Engineer: The target is a glyoxalase from an Acidobacteriota bacterium: MANFVAHFAIHVDDVDRAQRFHKQAFGWRFEPWGPPGFFRVFTGDDEVGVTEGALHQREDVHDPPLRGYRCSISVASITETKEAITASGGVVSGPVFELPGVGKILNFEDPEGNVVAAVEYEPHLPMAAKT

The starting minibinder is: DDDDDDEEEDEILEEFAKELFKQMKKYFKSEKLKNMTEEEFLKRFRSQVKKLREAGNSFYDIAFMIHSLMVPKKFSQ

Analyst: Every structure and every effect on binding here is computed, not measured.

Engineer: Step 1 is His67Ala + Ser68Thr in the binder's third helix. His67 hydrogen-bonds to target His7 and Glu52, and Ser68 to target His7 and Ser72. What happens?

Analyst: The design is more likely to bind, by the model, and becomes the parent sequence. Ala67 gives up the histidine's hydrogen bonds but still touches target Trp33 and Phe38. Thr68 keeps the serine's bonds and adds contact with target Ile105 and Val119. Its extra methyl may fill a hydrophobic gap, though neither substitution can be credited alone.

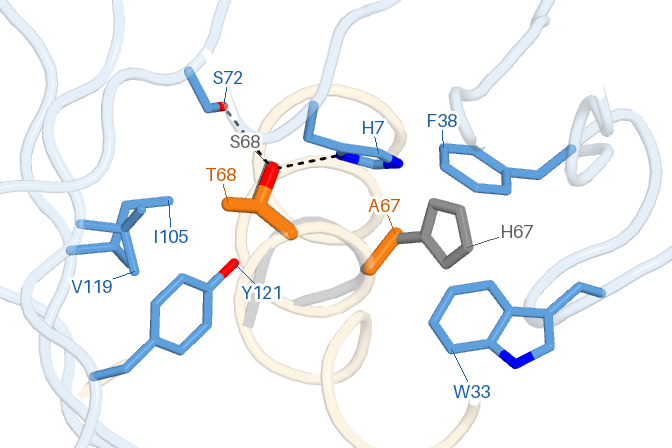
His67Ala + Ser68Thr, with old side chains gray, new ones orange, and target residues including His7, Trp33, Ser72 and Ile105 blue. Each close-up shows one of several predicted models, with close polar atoms joined by dashes; the text counts only contacts that most of the models share.

Engineer: From that parent, what about Phe16Tyr + Tyr60Arg? Phe16 touches target Trp33 and Gly34, while Tyr60 lies along target Pro35 through Phe38, His56 and Glu59.

Analyst: The pair is predicted to be harmful. Tyr16 hydrogen-bonds to the backbone of target Gly34 and Arg60 forms a salt bridge with target Glu59, but binder Leu20 and Met24 lose target Leu99. The polar gains may not repay the lost hydrophobic contact.

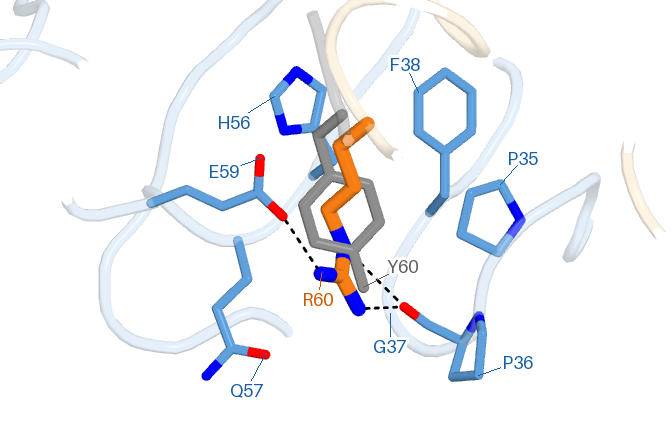
Tyr60Arg beside target Pro35, Phe38, His56 and Glu59.

Engineer: Step 3 is Gln23Leu + Phe64Glu + Lys74Arg. Gln23 has no lasting partner, Phe64 sits among target His7, Phe8, Ala9, Phe38 and Arg70, and Lys74 pairs with target Asp46.

Analyst: These are predicted to be harmless, and without a gain the parent sequence stays. Glu64 hydrogen-bonds to target His11 and His56 and pairs with target Arg70, which binder Asp61 loses. Arg74 moves to target Phe42 and Thr51, near the like-charged Arg29, and Leu23 remains unengaged. Polar bonds plausibly compensate for the missing ring.

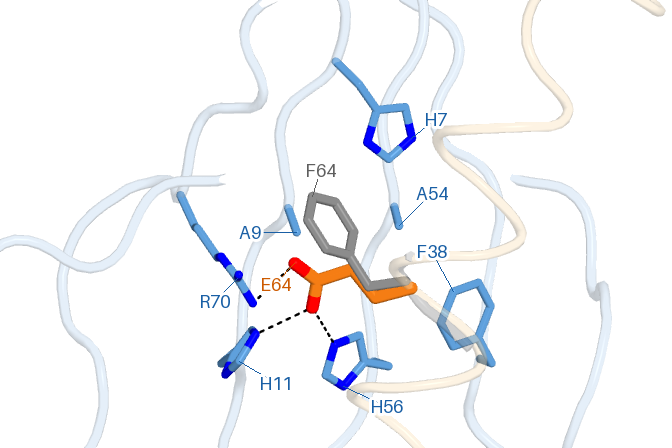
Phe64Glu among target His11, Phe38, His56 and Arg70.

Engineer: And Phe64Glu + Val71Ala? The same ring goes, along with a valine touching target His7 and Met127.

Analyst: By the model, binding is about as likely as before. Glu64 makes the same polar bonds, and Ala71 keeps only target Met127. The pocket around binder position 64 seems to accept either chemistry.

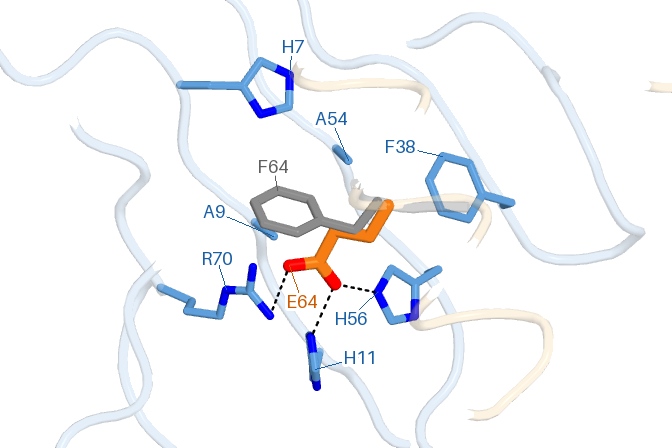
Phe64Glu with target Ala9, His11, His56 and Arg70.

Engineer: Step 5 is Phe28Ile + Gln48Asp. Phe28 rests against target Val102 and Leu125. Gln48 touches target Phe97 and hydrogen-bonds to the backbone of Glu98.

Analyst: This design is less likely to bind, by the model. Asp48 keeps both partners, but Ile28 only grazes target Gly101 and Glu122, and binder Leu20 and Met24 leave target Leu99. Poorer coverage of that hydrophobic patch is a likely cause.

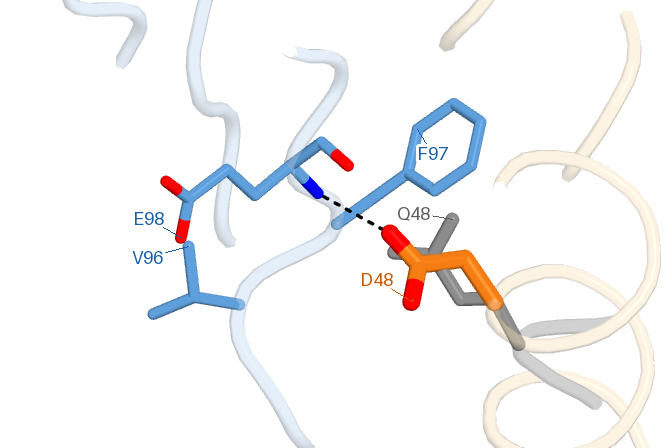
Gln48Asp next to target Val96, Phe97 and Glu98.

Engineer: What of Tyr60Leu + Phe64Trp? Tyr60 hydrogen-bonds to the backbone of target Pro36, and Phe64 occupies the pocket by target Ala9 and Phe38.

Analyst: Together they are predicted to be harmful. Trp64 reaches target Cys71, Ser72 and Ala117 and hydrogen-bonds to target His7 and the Phe8 backbone. However, Leu60 cannot make the tyrosine's bond, and the binder's first helix loses target Leu99 and Pro100. Those losses may outweigh a fuller pocket.

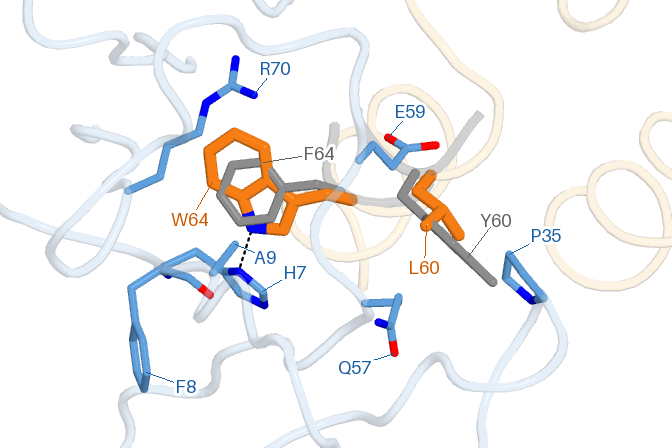
Tyr60Leu + Phe64Trp near target His7, Phe8, Pro35 and Arg70.

Engineer: Step 7 is Ala63Val + Val71Ala. Ala63 meets target Pro35 and Phe38, and Val71 meets target His7 and Met127.

Analyst: Predicted binding is essentially unchanged. Val63 keeps the same partners, while Ala71 this time retains target His7. Both positions appear to tolerate either small nonpolar side chain.

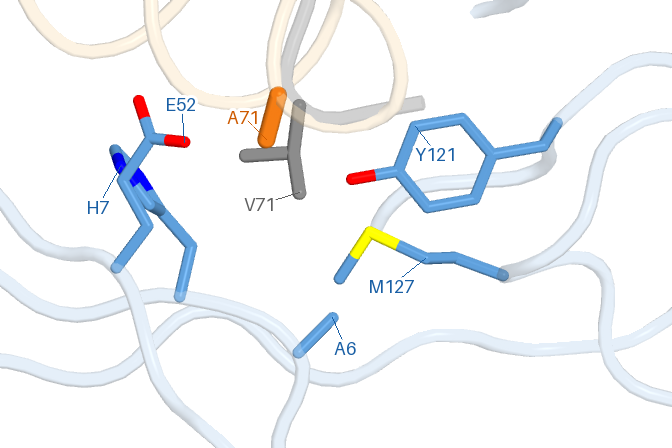
Val71Ala near target His7, Tyr121 and Met127.

Engineer: How about Ala67Met + Val71Ile + Phe75Tyr? On the target, Ala67 touches Trp33 and Phe38, Val71 touches His7 and Met127, and Phe75 touches Pro126 and Met127.

Analyst: The model finds this no more or less likely to bind. Met67 extends to target His7, Arg40 and Ala54, Ile71 keeps its partners, and Tyr75 adds target Val48 and a hydrogen bond to the Gly49 backbone. The contacts do not explain why these additions bring no benefit.

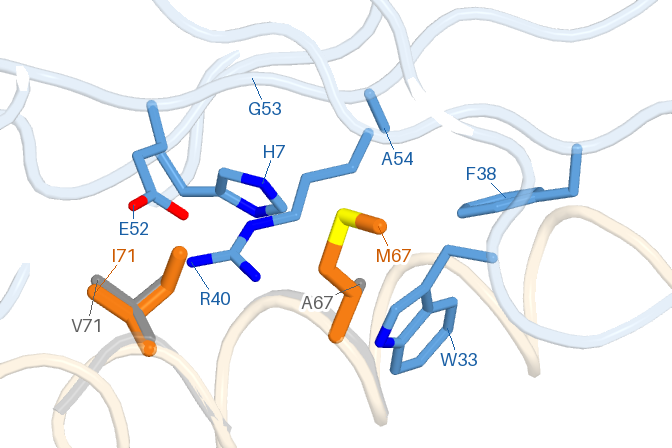
Ala67Met + Val71Ile with target His7, Trp33, Phe38 and Arg40.

Engineer: Step 9 is Ala67Arg + Leu69Gly. Ala67 faces target Trp33 and Phe38, and Leu69 nestles among target Phe97, Leu99 and Val102 through Ile105.

Analyst: That is predicted to be very harmful. Gly69 only brushes the target, and Arg67 pairs with target Glu52 but sits close to the positive Arg40. Glycine probably leaves a hydrophobic cavity and weakens the helix, although charge repulsion could also contribute.

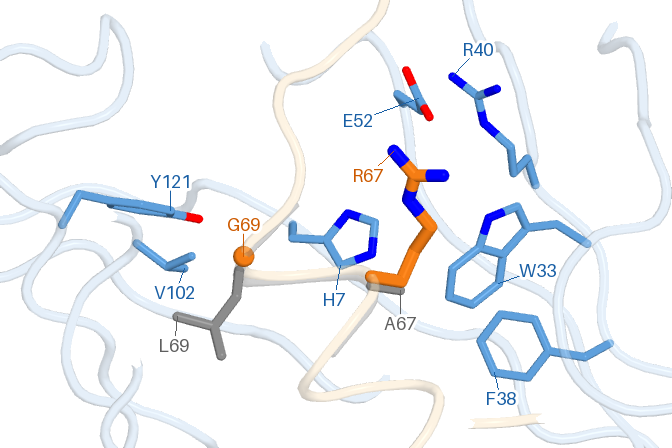
Ala67Arg + Leu69Gly among target Arg40, Glu52, Val102 and Tyr121.

Engineer: Next is Ala67Ile + Thr68Val + Lys74Arg. Ala67 touches those same aromatic rings, Thr68 hydrogen-bonds to target His7 and Ser72, and Lys74 pairs with target Asp46.

Analyst: The combination is predicted to be harmless but no help. Val68 loses the hydroxyl's bonds yet keeps target Ile105 and Val119, Ile67 adds target Arg40, and Arg74 pairs with target Asp46 and Glu52. Shape may matter more than the hydroxyl at binder position 68, unless the other substitutions mask a loss.

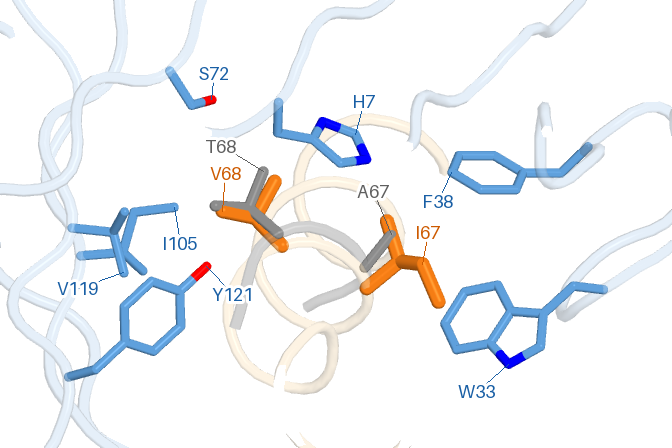
Ala67Ile + Thr68Val beside target Trp33, Ser72, Ile105 and Val119.

Engineer: Step 11 is Ala55Leu + Ile66Glu. Ala55 skims target Gly94 and Pro95, while Ile66 lies against target Trp33 and Phe97.

Analyst: The design is far less likely to bind, by the model. It cannot be placed reliably on the target, so there are no new contacts to describe. Burying a negative charge between aromatic rings is a plausible cause, though that substitution is not isolated.

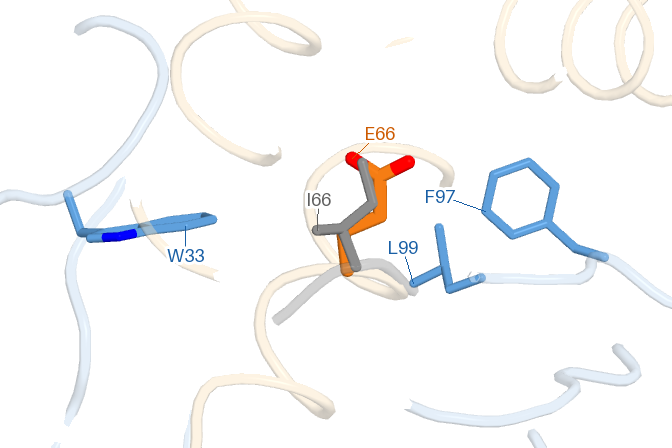
Ile66Glu with target Trp33, Phe97 and Leu99.

Engineer: What about Phe16Arg + Gln48Trp + Pro72Met? Phe16 touches target Trp33 and Gly34, Gln48 bonds to the backbone of target Glu98, and Pro72 meets target Tyr121 and Leu125 through Met127.

Analyst: These are predicted to be harmful. Arg16 keeps its neighbors, but Trp48 loses the backbone bond and Met72 retains only target Pro126. The binder shifts, and its first helix loses target Leu99 and Pro100. The larger side chains may not fit the original seating.

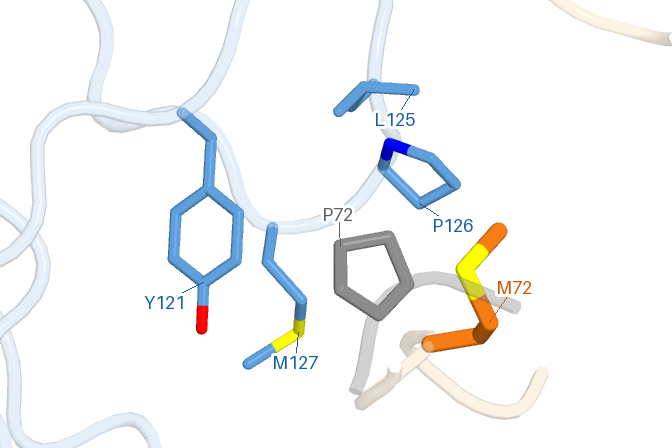
Pro72Met beside target Tyr121, Leu125, Pro126 and Met127.

Engineer: Step 13 is Leu33Tyr + Gln48Met + Lys51Glu. Leu33 touches target Pro100, Gln48 holds target Phe97 and the Glu98 backbone, and Lys51 grazes target Pro95.

Analyst: By the model, binding becomes much less likely. Tyr33 adds target Gly101 and Glu51 reaches target Phe97, while Met48 touches target Glu98 and Leu99 without the hydrogen bond. Binder Leu20 and Met24 again lose target Leu99. These losses may contribute, but they do not explain the size of the drop.

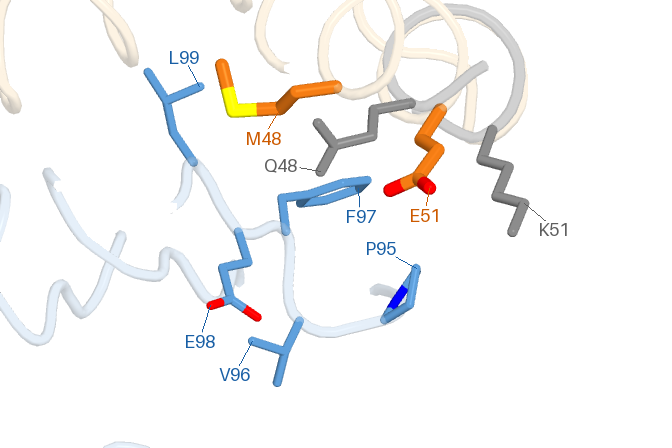
Gln48Met + Lys51Glu along target Pro95 through Leu99.

Engineer: And Met24Leu + Asp61Glu? Met24 covers target Leu99, Pro100 and Val102, and Asp61 forms a salt bridge with target Arg70.

Analyst: Conservative as it looks, the pair is predicted to be harmful. Leu24 keeps only target Val102. Glu61 trades the salt bridge for a hydrogen bond to target His62, near the negative Glu59. Side-chain length and shape probably matter at one or both sites.

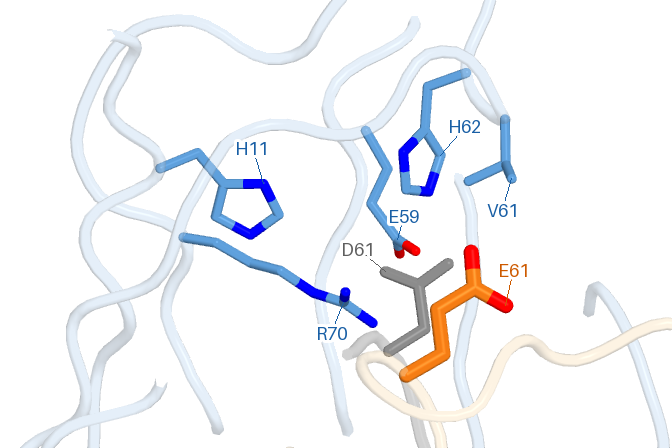
Asp61Glu near target Glu59, His62 and Arg70.

Engineer: Step 15 is Leu33Val + Phe64Glu + Ala67Asp. Leu33 rests on target Pro100, Phe64 fills the pocket by target Ala9, and Ala67 touches target Trp33 and Phe38.

Analyst: It is about as likely to bind as the parent sequence, by the model. Val33 moves to target Gly101, and Glu64 again engages target His11, His56 and Arg70. Asp67 hydrogen-bonds to target His7 and pairs with Arg40. Both acids are probably tolerated because each finds a positive partner.

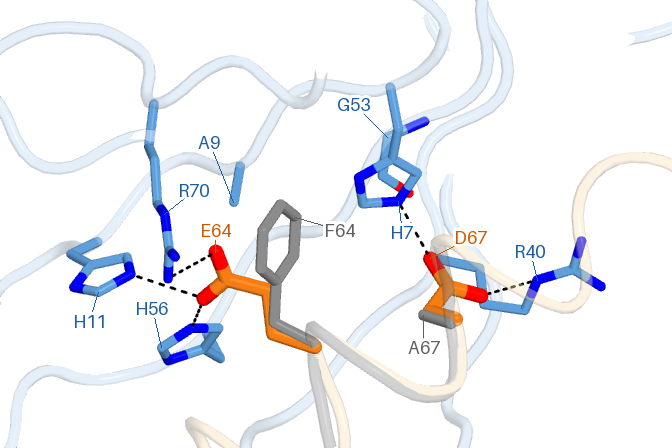
Phe64Glu + Ala67Asp among target His7, His11, Arg40, His56 and Arg70.

Engineer: What about Leu33Val + Val49Thr + Phe64Glu? Leu33 and Phe64 start with those same contacts, and Val49 lightly touches target Phe97.

Analyst: This set is predicted to be harmful. Glu64 makes its usual bonds and Val33 touches target Pro100 and Gly101, but Thr49 has no lasting partner, and the binder's first helix loses target Leu99. A polar residue at 49 may unsettle the binder's own packing. That remains uncertain, since the previous step also differs at position 67.

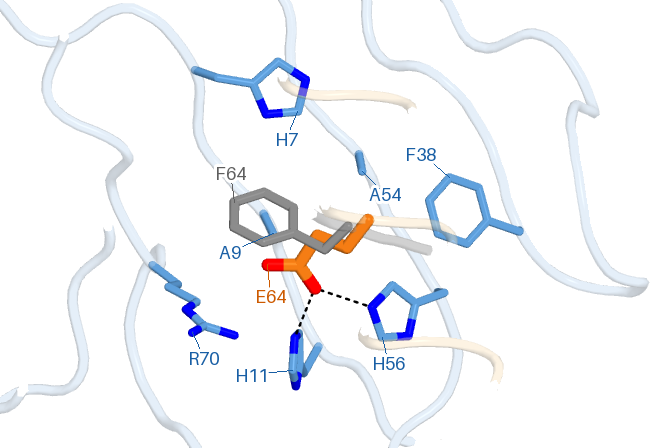
Phe64Glu beside target His7, His11, His56 and Arg70.

Engineer: Step 17 is Leu52Met + Ala55Leu. Leu52 contacts target Pro95 and Phe97, and Ala55 just reaches target Gly94 and Pro95.

Analyst: The model makes this one less likely to bind. Met52 keeps both partners and Leu55 settles against target Pro95, but binder Asn57 loses its hydrogen bond to target Asn107, and binder Phe64 loses target Phe8. The added bulk may nudge other contacts apart.

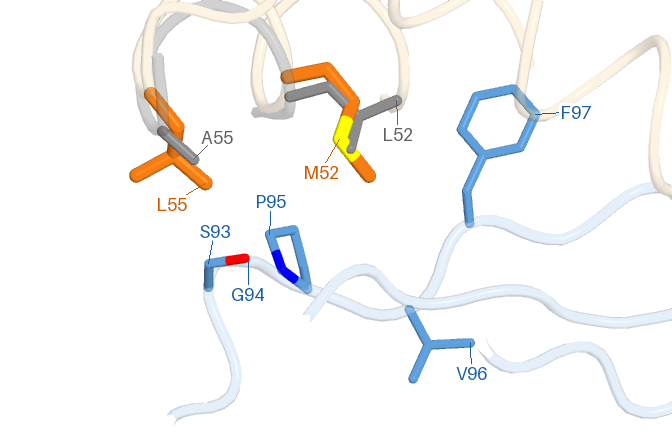
Leu52Met + Ala55Leu along target Ser93 through Phe97.

Engineer: Step 18 is Gln23Leu + Lys73Met + Ser76Leu. None of the old residues touches the target consistently.

Analyst: These are predicted to be helpful, and the design becomes the parent sequence. Leu76 lies against target Leu125 and Pro126, while Leu23 and Met73 find no lasting partner. Binder Lys74 gains a salt bridge with target Glu52, and binder Pro72 loses target Pro126. Extending the hydrophobic contact may explain the gain, but no substitution is isolated.

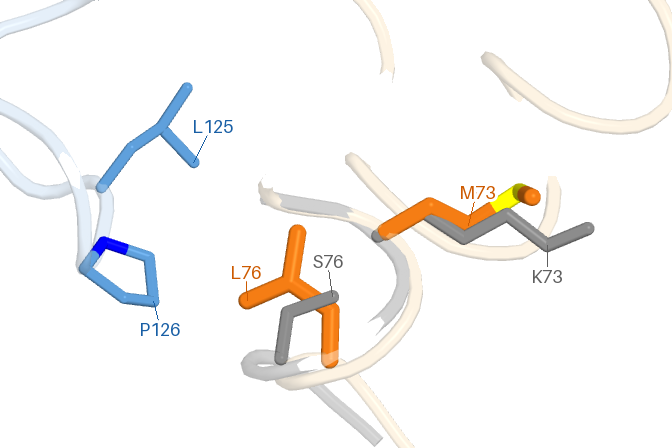
Lys73Met + Ser76Leu with target Leu125 and Pro126.

Engineer: Which design comes out best overall?

Analyst: The predictions favor the one carrying His67Ala + Ser68Thr and Gln23Leu + Lys73Met + Ser76Leu: DDDDDDEEEDEILEEFAKELFKLMKKYFKSEKLKNMTEEEFLKRFRSQVKKLREAGNSFYDIAFMIATLMVPMKFLQ

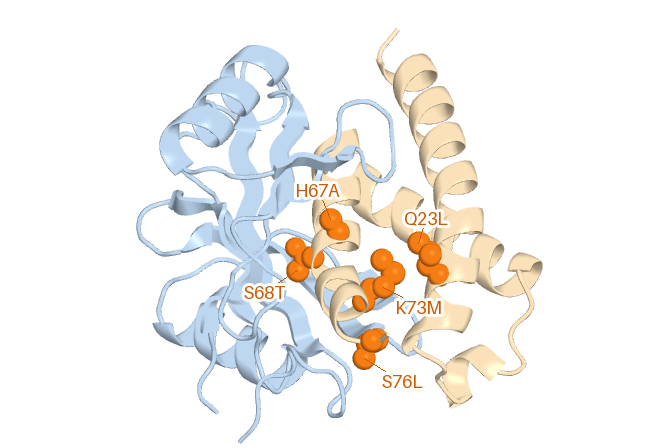
The whole final complex, with the target pale blue, the binder pale orange, and side chains that differ from the start as orange spheres.

Engineer: So what does this target want from a binder?

Analyst: Substitutions come in groups here, so each preference is an inference. The predictions favor a third helix with hydrophobic Ile66 and Leu69 against the surface formed by target Trp33, Phe97, Leu99 and Ile105. They also favor a small branched residue at 68, Tyr60 along the target's Pro36 loop, and Asp61 by target Arg70. Toward the binder's end, Pro72, Phe75 and Leu76 cover target Leu125 through Met127.

Elsewhere, they favor keeping binder Leu20, Met24 and Phe28 over target Leu99 through Val102, with Gln48 bonded to the backbone of target Glu98. Most designs predicted to bind less well lose the first helix's hold on target Leu99.

Other binder positions look more forgiving. Position 64 takes phenylalanine or glutamate, 67 takes alanine, methionine, isoleucine or aspartate, and 63 and 71 accept modest nonpolar changes. The predictions argue against an acid at 66, glycine at 69, extra bulk around 52 and 55, and new polar bonds that come at the cost of covering target Leu99.